Target, the archaeal 50S ribosomal protein L30e: MVDVGRVLKTTLRDGKVVIGLKKVRNAINEGSAKMVVIARNCPQREKLQKAISDKGVSCYEYPGTGVDLGYICGKPFSISTFAVIDAGGTDILKLAKKKII

Starting antibody Fv, numbered sequentially along each chain: VH: QVQLVQSGAEVKKPGASVKVSCKASGYNLTELQNNWMRQAPGQGLEWMGWILLEVFSIKYADKFQGRVTFTLDTSISTAYMELSRLRSDDTAVYYCARESDDNLALDYWGQGTLVTVSS VL: DVVMTQSPLSLPVTLGQPASISCRSSQSLLHPDLDTDLHWYLQKPGQSPQLLIYKISDRFSGVPDRFSGSGSGTDFTLKISRVEAEDVGVYYCMQSQYMPYTFGQGTKLEIK

Predicted complex (target, then binder):
């Protein structure tokens, strides 16, 4: 069982990420994104997911809203989506595989 | 049909604890945020926090941090809110409500549980 | 915390006439990516709150089309085109854009 909140928070602390639709799309297009995390209420979700899939990038669909994703990641602001550039030694890339319950 | 049914009214003395239950039907309690609010007599609504068990996200409003605990018993589809070290100004109707994944609002509410704190 | 300020707090209305309720947030509810999570609830006498309008202007299922919401940024309005007896109660705006979630003080609508 993976503590999703701790993994997300640690990755933002110890890894390298870009936050927000514009920066995430840029990271996907330039090939630097290893994974994209998407909040439940992220706008243009289907379009973003297609771009992720077309570039062979991993995706984690976070079940909570942007307010929840921001706070669980230890940020004072809402996060619609973020891309992982460097996992910083965390297990965040395992979230892209189907979550085992 | 989504439904939230809360436990009955409680009368408590200052310093005691209360545990309010909220039984959910028509959806999976672990997959959506369960939110708690309260409403003092003749007053407005106050958000107390949420629990989203699927990702272990539990948030307590600062005012209640250290006194409130949210839990779920998934075997009986029931959410709980426990408030400790009760004071007379904790007298209120306590509500549970779910946050919908479609509209992102609190779309279904329990009927409310009156908790009266008096000496 | 985002403070939600409603006006008026008491709203006596003649049956069949329009009503309008203002809600102002202490900071903008705009987000670069996300929709504005500004919602309206009605608490009828003796009942729990019920959702009317979500995300500024979208009516919840079963809500009559005489209810409408509008606004942006910091200023939001709920309108009732023709008040009916069943509309009596306390109206709350609520934001779930920022933690903690916050409600307006409530507007008590009464038939005069």
């Amino acid at each position: 069982m993976v503590d999703v909140g701790r993994v997300l928070k640690t990755t933002l602390r110890d890894g390298k990420v870009v936050i927000g639709l514009k920066k995430v799309r840029n990271a996907i297009n330039e090939g630097s994104a290893k994974m994209v995390v998407i909040a439940r209420n992220c706008p243009q979700r289907e379009k973003l997911q297609k771009a992720i899939s077309d570039k062979g990038v991993s995706c984690y669909e976070y079940p909570g809203t942007g307010v929840d994703l921001g706070y669980i990641c230890g940020k004072p602001f809402s996060i619609s989506t973020f891309a992982v550039i460097d996992a910083g030694g965390t297990d965040i890339l395992k979230l892209a595989k189907k979550k085992i319950i | 049909q989504v439904q939230l049914v809360q436990s009955g009214a409680e009368v408590k003395k200052p310093g005691a604890s209360v545990k309010v239950s909220c039984k959910a039907s028509g959806y999976n309690l672990t997959e959506l945020q369960n939110n708690w609010m309260r409403q003092a007599p003749g007053q407005g609504l106050e958000w107390m926090g949420w629990i989203l068990l699927e990702v272990f996200s539990i948030k307590y409003a600062d005012k209640f941090q250290g006194r409130v605990t949210f839990t779920l018993d998934t075997s009986i589809s029931t959410a709980y809110m426990e408030l400790s070290r009760l004071r007379s100004d904790d007298t209120a109707v306590y509500y549970c409500a779910r946050e919908s994944d479609d509209n992102l609002a609190l779309d279904y509410w329990g009927q409310g549980t009156l908790v009266t704190v008096s000496s | 915390d985002v403070v939600m300020t409603q006006s008026p707090l008491s709203l006596p209305v003649t049956l069949g006439q329009p009503a309008s309720i203002s809600c102002r947030s202490s900071q903008s509810l705009l987000h670069p990516d996300l929709d504005t999570d500004l919602h309206w609830y009605l608490q009828k006498p003796g009942q729990s709150p019920q959702l009317l309008i979500y995300k500024i202007s979208d009516r919840f299922s079963g809500v009559p089309d005489r209810f409408s919401g509008s606004g942006s940024g910091t200023d939001f309005t709920l309108k009732i085109s023709r008040v009916e007896a069943e509309d009596v109660g306390v109206y709350y705006c609520m934001q779930s854009q920022y933690m903690p979630y916050t409600f307006g003080q409530g507007t008590k609508l009464e038939i005069k």

All structures and effects described here were predicted, and none rests on a measurement.

## Round 1: VL M99V

The VL M99V substitution compromised predicted affinity for the target. In the parent sequence, Met99 of CDR-L3 lay against target Val67 and Tyr71. The variant could not be placed on the target with confidence, but a short, β-branched valine may have lacked the reach to cover these helical residues. Methionine was retained.

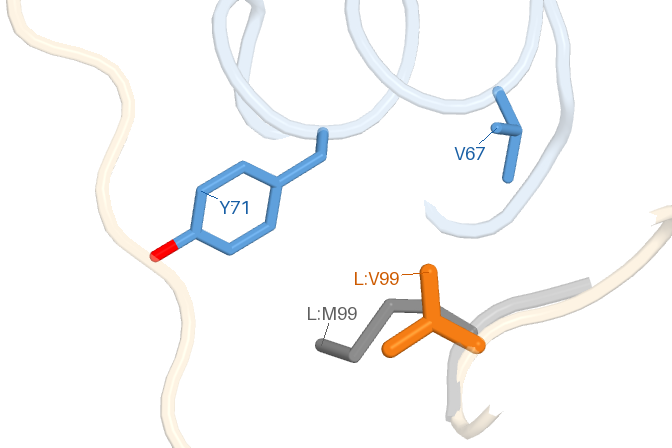
VL M99V beside target Val67 and Tyr71, with the old side chain in gray, the new one in orange and target residues in blue. These views use one predicted model apiece and draw its polar contacts as dashes; only those that persist from model to model count as bonds in the text.

## Round 2: VL Q97L

The outcome of VL Q97L was a loss of modelled binding, and the substitution was dropped. Gln97 of CDR-L3 had formed a hydrogen bond to target Ser78 through its backbone, which leucine could in principle also do. No reliable pose emerged for the variant, so the contacts left the loss unexplained.

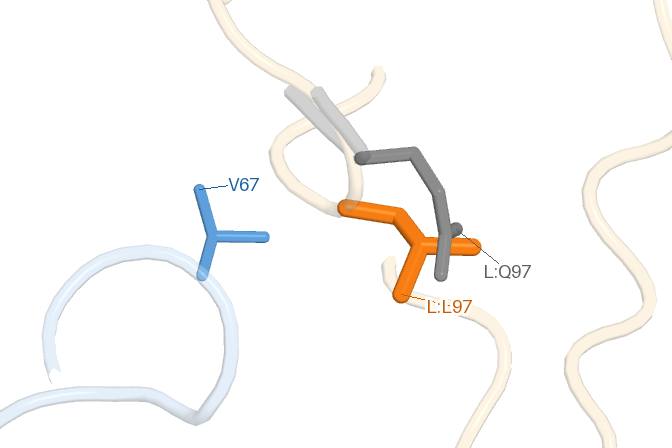
VL Q97L, shown with target Val67.

## Round 3: VL D33N

The VL D33N form was predicted to grip the target less tightly and was set aside. Asp33 of CDR-L1 had hydrogen-bonded to target Ser80 and the backbone of target Leu21, while packing against both and against target Pro43. The variant's binding mode was uncertain. Since asparagine is nearly the same size, the loss suggested that these target loops favor the carboxylate's charge or its paired acceptor oxygens.

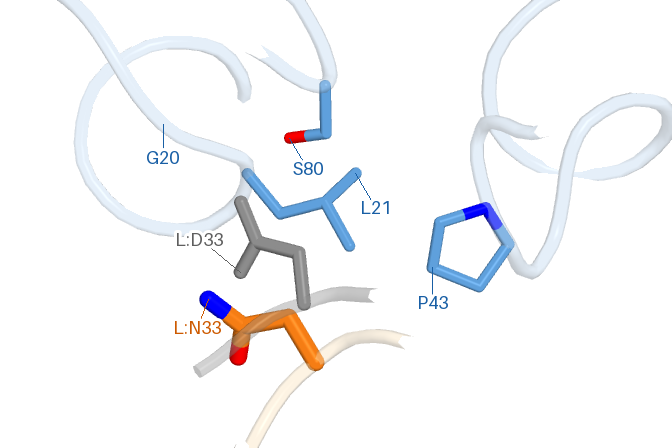
VL D33N overlaid on the parent pose, with target Gly20, Leu21, Pro43 and Ser80.

## Round 4: VH V55T

The complex bearing VH V55T was computed to be looser than that of the parent sequence, so valine stayed. Val55 of CDR-H2 had rested against target Val4, Tyr62 and Pro63, a largely nonpolar patch. Threonine keeps the shape but exchanges a methyl for a hydroxyl, which may have been costly to bury there. No dependable structure of the variant complex was obtained.

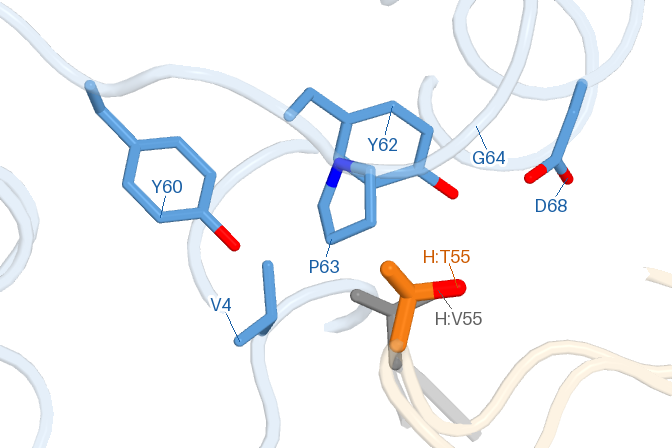
VH V55T overlaid on the parent pose, near target Val4, Tyr62 and Pro63.

## Round 5: VH S57V

Under VH S57V, predicted affinity went down, and serine was kept. Ser57 of CDR-H2 had made a hydrogen bond to target Asp68 and touched target Ile72 on the same helix. Valine's contacts could not be assigned with confidence, but its side chain cannot donate that bond, a plausible source of the loss.

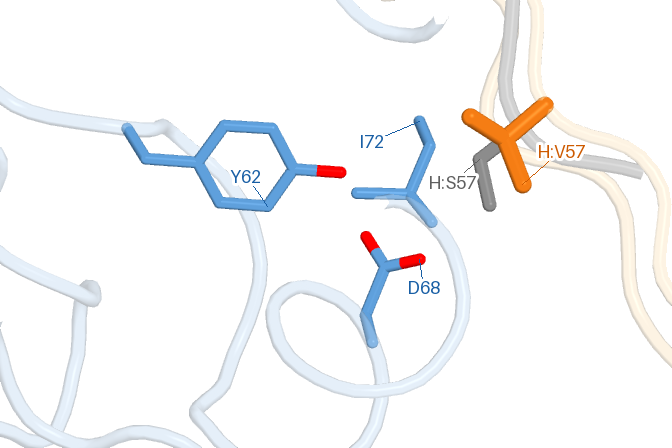
VH S57V superimposed on the parent pose, with target Tyr62, Asp68 and Ile72.

## Round 6: VH L52Q

With VH L52Q introduced, computed affinity fell, and the parent sequence stood. Leu52 of CDR-H2 had only grazed target Gly64 and Asp68, and the variant had no well-defined placement. Such light contact did not account for the result, although leucine may have helped to support the surrounding loop.

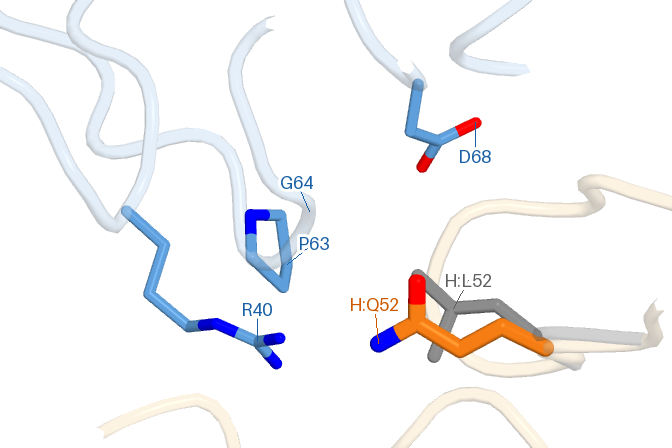
VH L52Q overlaid on the parent pose, with target Arg40, Pro63, Gly64 and Asp68.

## Round 7: VH S57Y

The VH S57Y substitution weakened predicted affinity and was not adopted. It removed the serine that bonded to target Asp68 and lay against target Ile72, and it yielded no trustworthy pose. Tyrosine also carries a hydroxyl, but at the end of a bulky ring, probably too far out to reproduce the serine's bond.

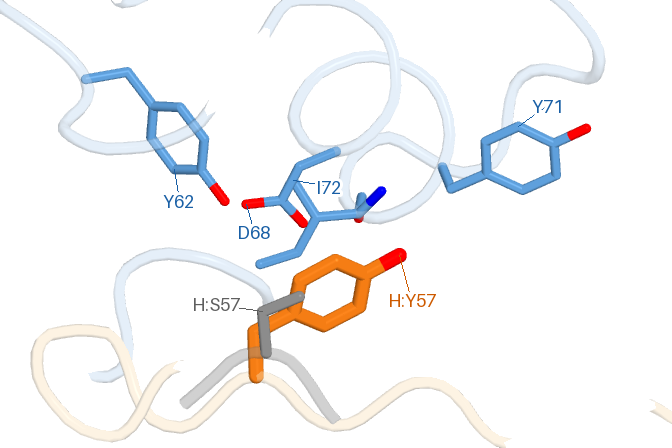
VH S57Y superimposed on the parent pose, with target Tyr62, Asp68, Tyr71 and Ile72.

## Round 8: VH L104Y

The outcome of VH L104Y was a large gain in predicted binding, and the variant became the parent sequence. Leu104 of CDR-H3 had packed against target Asn41 and Thr65. Tyrosine preserved those contacts, extended the packing to target Arg40 and formed a hydrogen bond to that residue's backbone.

The ring and hydroxyl appeared well matched to this loop surface, offering both a broad face and a partner for an exposed main-chain group. The gain came despite the loss of a contact between VH Phe56 and target Met1.

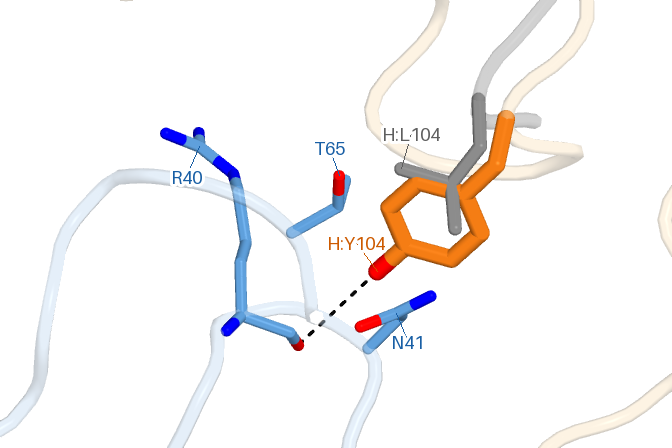
VH L104Y, shown with target Arg40, Asn41 and Thr65.

## Round 9: VL L34S

The VL L34S form was modelled as gripping the target far less tightly and was discarded. Leu34 of CDR-L1 had sat against target Asn41 and Ser80, spanning separate loops. The variant could not be positioned reliably. Although both target residues are polar, the result suggested that the site depended on leucine's bulk, which a small serine could not supply.

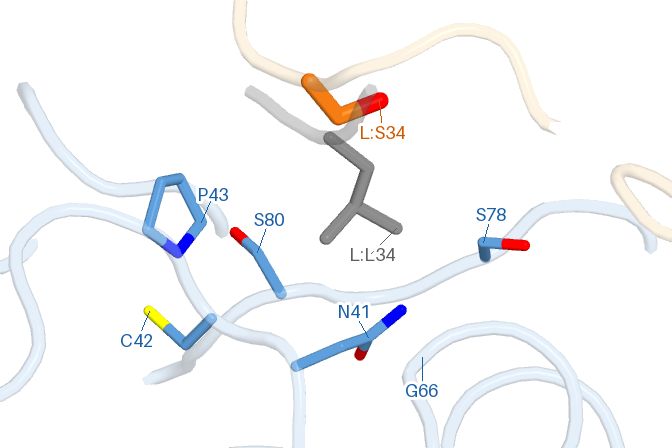
VL L34S overlaid on the parent pose, near target Asn41, Pro43, Ser78 and Ser80.

## Round 10: VL M99L

The complex bearing VL M99L was predicted to be tighter than that of the parent sequence, and the substitution was carried forward. By this stage VL Met99 packed only against target Tyr71, whereas leucine reached target Val67 as well. Target Tyr71 also gained packing from VH Trp50 and a hydrogen bond with the backbone of VH Ile58.

Leucine is longer than the valine tried in round 1 and less flexible than methionine. That combination may have seated the target helix more snugly against both chains.

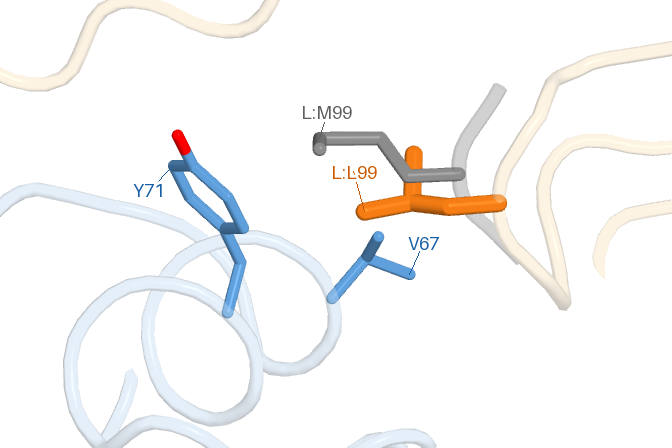
VL M99L, shown with target Val67 and Tyr71.

## Round 11: VH D101P

Under VH D101P, computed affinity went up, and proline entered the parent sequence. Asp101 of CDR-H3 had packed against target Arg40 in the starting design but now only brushed it, as did proline. Direct contacts therefore did not explain the gain. Proline restricts the backbone and may have steadied the loop that presents VH Tyr104.

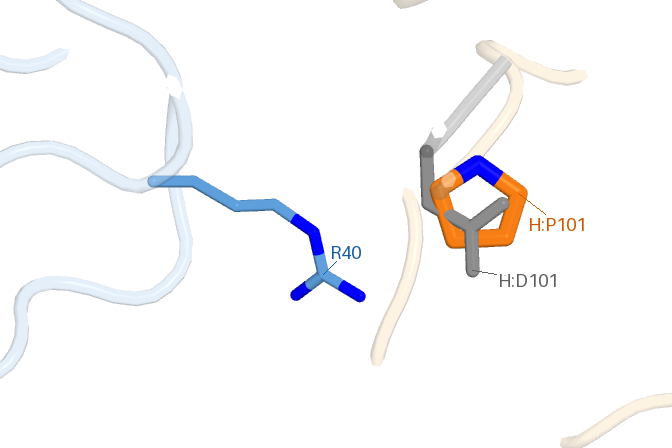
VH D101P beside target Arg40.

## Round 12: VH S57M

With VH S57M introduced, predicted affinity fell sharply, and serine was again retained. Methionine packed against target Tyr71 and Ile72 but gave up the hydrogen bond to target Asp68. The bond between the VH Ile58 backbone and target Tyr71 also disappeared, and VH Glu99 came close to the like-charged target Asp68.

The added nonpolar contact apparently could not offset these polar costs. Together with the valine and tyrosine variants, this pointed to a need for a small hydrogen-bond donor at VH position 57.

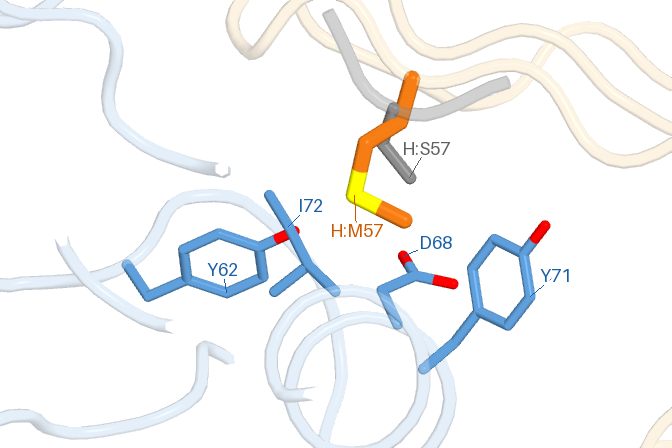
VH S57M, shown with target Tyr62, Asp68, Tyr71 and Ile72.

## Round 13: VL D33Y

The VL D33Y substitution severely compromised modelled affinity and was rejected. Tyrosine lay against target Gly20 and Pro43 but lost the aspartate's hydrogen bonds and packing with target Leu21 and Ser80. Nearby, VL His31 lost its bond to the backbone of target Ser78. As with asparagine in round 3, the result was consistent with a site suited to a compact carboxylate.

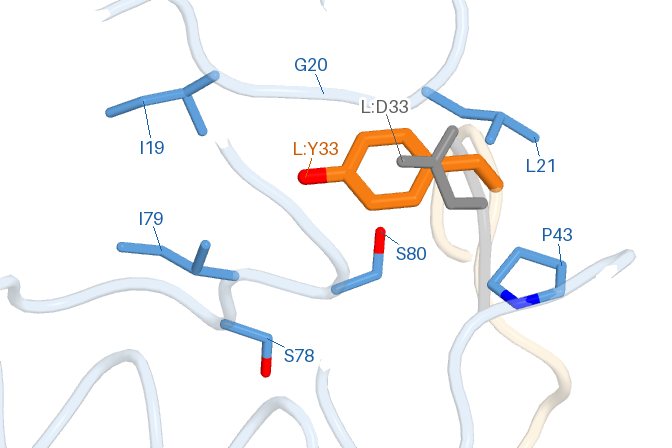
VL D33Y among target Gly20, Leu21, Pro43, Ser78 and Ser80.

## Round 14: VL H31N

The VL H31N form was predicted to grip the target about as tightly as the parent sequence, which was left unchanged. His31 of CDR-L1 had bonded to the backbone of target Ser78, a residue that asparagine scarcely reached. VL Asp33 exchanged its side-chain bond and packing with target Ser80 for a backbone hydrogen bond, which may have partly compensated. The contact between VH Phe56 and target Met1, which had returned in the parent sequence, was also lost.

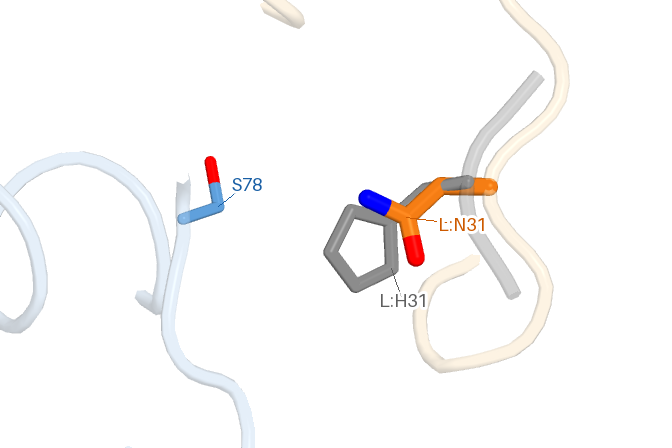
VL H31N beside target Ser78.

## Round 15: VH E31Q

The complex bearing VH E31Q was computed to be about as tight as that of the parent sequence, and glutamate was kept. At this CDR-H1 position, both side chains made only marginal contact with target Arg40. The negative charge thus appeared to contribute little, despite the arginine's opposite charge.

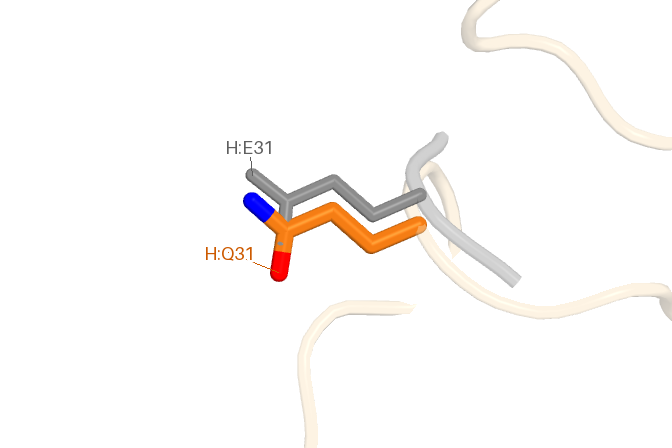
VH E31Q, with no target residue near enough to be drawn.

## Round 16: VL D37I

Under VL D37I, predicted affinity held steady, and the substitution was not taken forward. Asp37 of CDR-L1 had only skimmed target Asn41, and isoleucine did the same. Tolerance of so different a side chain suggested that the interface depended little on this position, unlike VL Asp33 in the same loop.

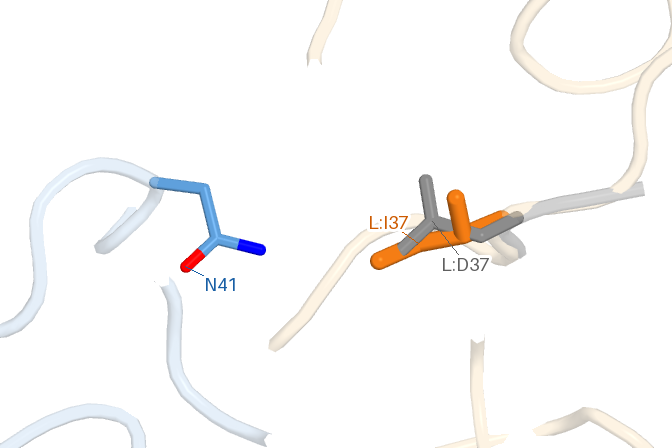
VL D37I beside target Asn41.

## Round 17: VH D102S

With VH D102S introduced, modelled affinity was essentially unchanged, and the parent sequence was retained. Neither aspartate nor serine made a persistent contact with the target. Although the position lay in CDR-H3, between VH Pro101 and Tyr104, its charge seemed dispensable.

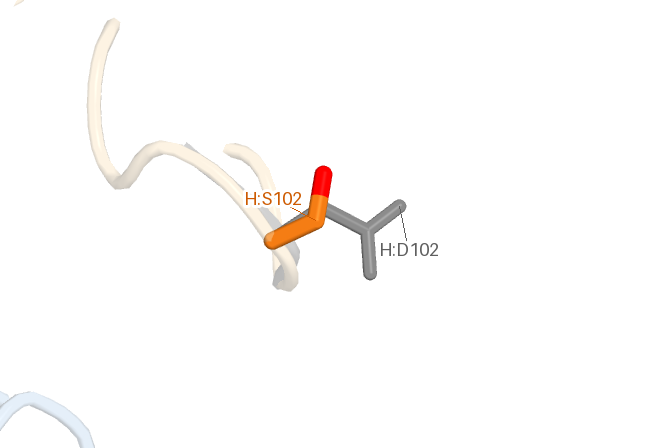
VH D102S, with no target residue close enough to show.

## Round 18: VH F56G

The VH F56G substitution spared predicted affinity but offered no advantage, so phenylalanine stayed. Phe56 of CDR-H2 had leaned on target Met1, whereas glycine made only a glancing contact with target Ile72. The contact with the target's N-terminus had come and gone in earlier rounds, and was probably worth little if the whole ring could be removed.

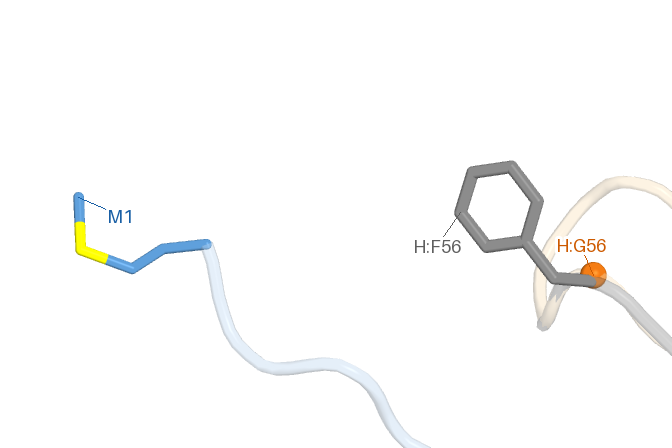
VH F56G beside target Met1.

## Final design and target preferences

The best design was the parent sequence established in round 11, carrying VH L104Y, VH D101P and VL M99L. Its interface was modelled with confidence, and its predicted binding was far better than that of the starting design.

Final sequence: VH: QVQLVQSGAEVKKPGASVKVSCKASGYNLTELQNNWMRQAPGQGLEWMGWILLEVFSIKYADKFQGRVTFTLDTSISTAYMELSRLRSDDTAVYYCARESPDNYALDYWGQGTLVTVSS VL: DVVMTQSPLSLPVTLGQPASISCRSSQSLLHPDLDTDLHWYLQKPGQSPQLLIYKISDRFSGVPDRFSGSGSGTDFTLKISRVEAEDVGVYYCMQSQYLPYTFGQGTKLEIK

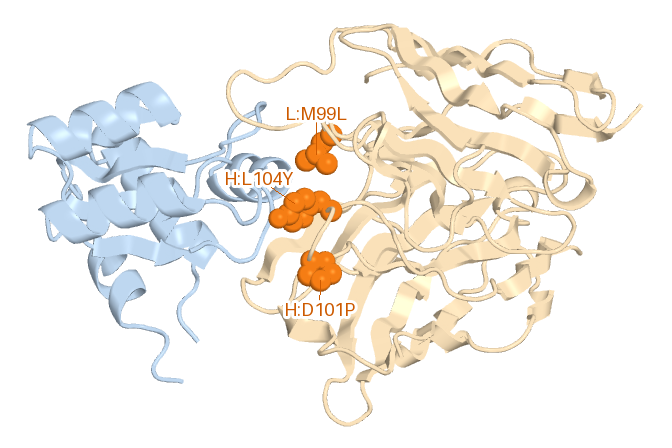
The whole final complex, with the target in pale blue, the binder in pale orange and side chains that differ from the start as orange spheres.

Along the target helix bearing Val67, Asp68 and Tyr71, the predictions favored nonpolar packing around a hydrogen-bonded aspartate. VL Leu99 and VH Trp50 covered target Val67 and Tyr71, with VH Lys59 and the VH Ile58 backbone also engaging that tyrosine, while VH Ser57 and Gln33 bonded to target Asp68. Leucine was the best residue tried at VL 99, and a small hydroxyl side chain was preferred at VH 57. The neighboring patch of target Val4, Tyr62 and Pro63 favored nonpolar valine at VH 55.

On the target loops, the predictions favored tyrosine at VH 104 to reach the backbone of target Arg40, aspartate at VL 33 to bond to target Leu21 and Ser80, and the bulk of leucine at VL 34. Proline at VH 101, leucine at VH 52 and glutamine at VL 97 were also preferred, for reasons the contacts did not reveal.

The predictions argued against polar replacements at VH 52, VH 55 and VL 34, larger side chains at VH 57, valine at VL 99, and removal of the carboxylate at VL 33. The substitutions tried at VH 31, 56 and 102 and at VL 31 and 37 made little computed difference, marking these as the positions most likely to tolerate variation.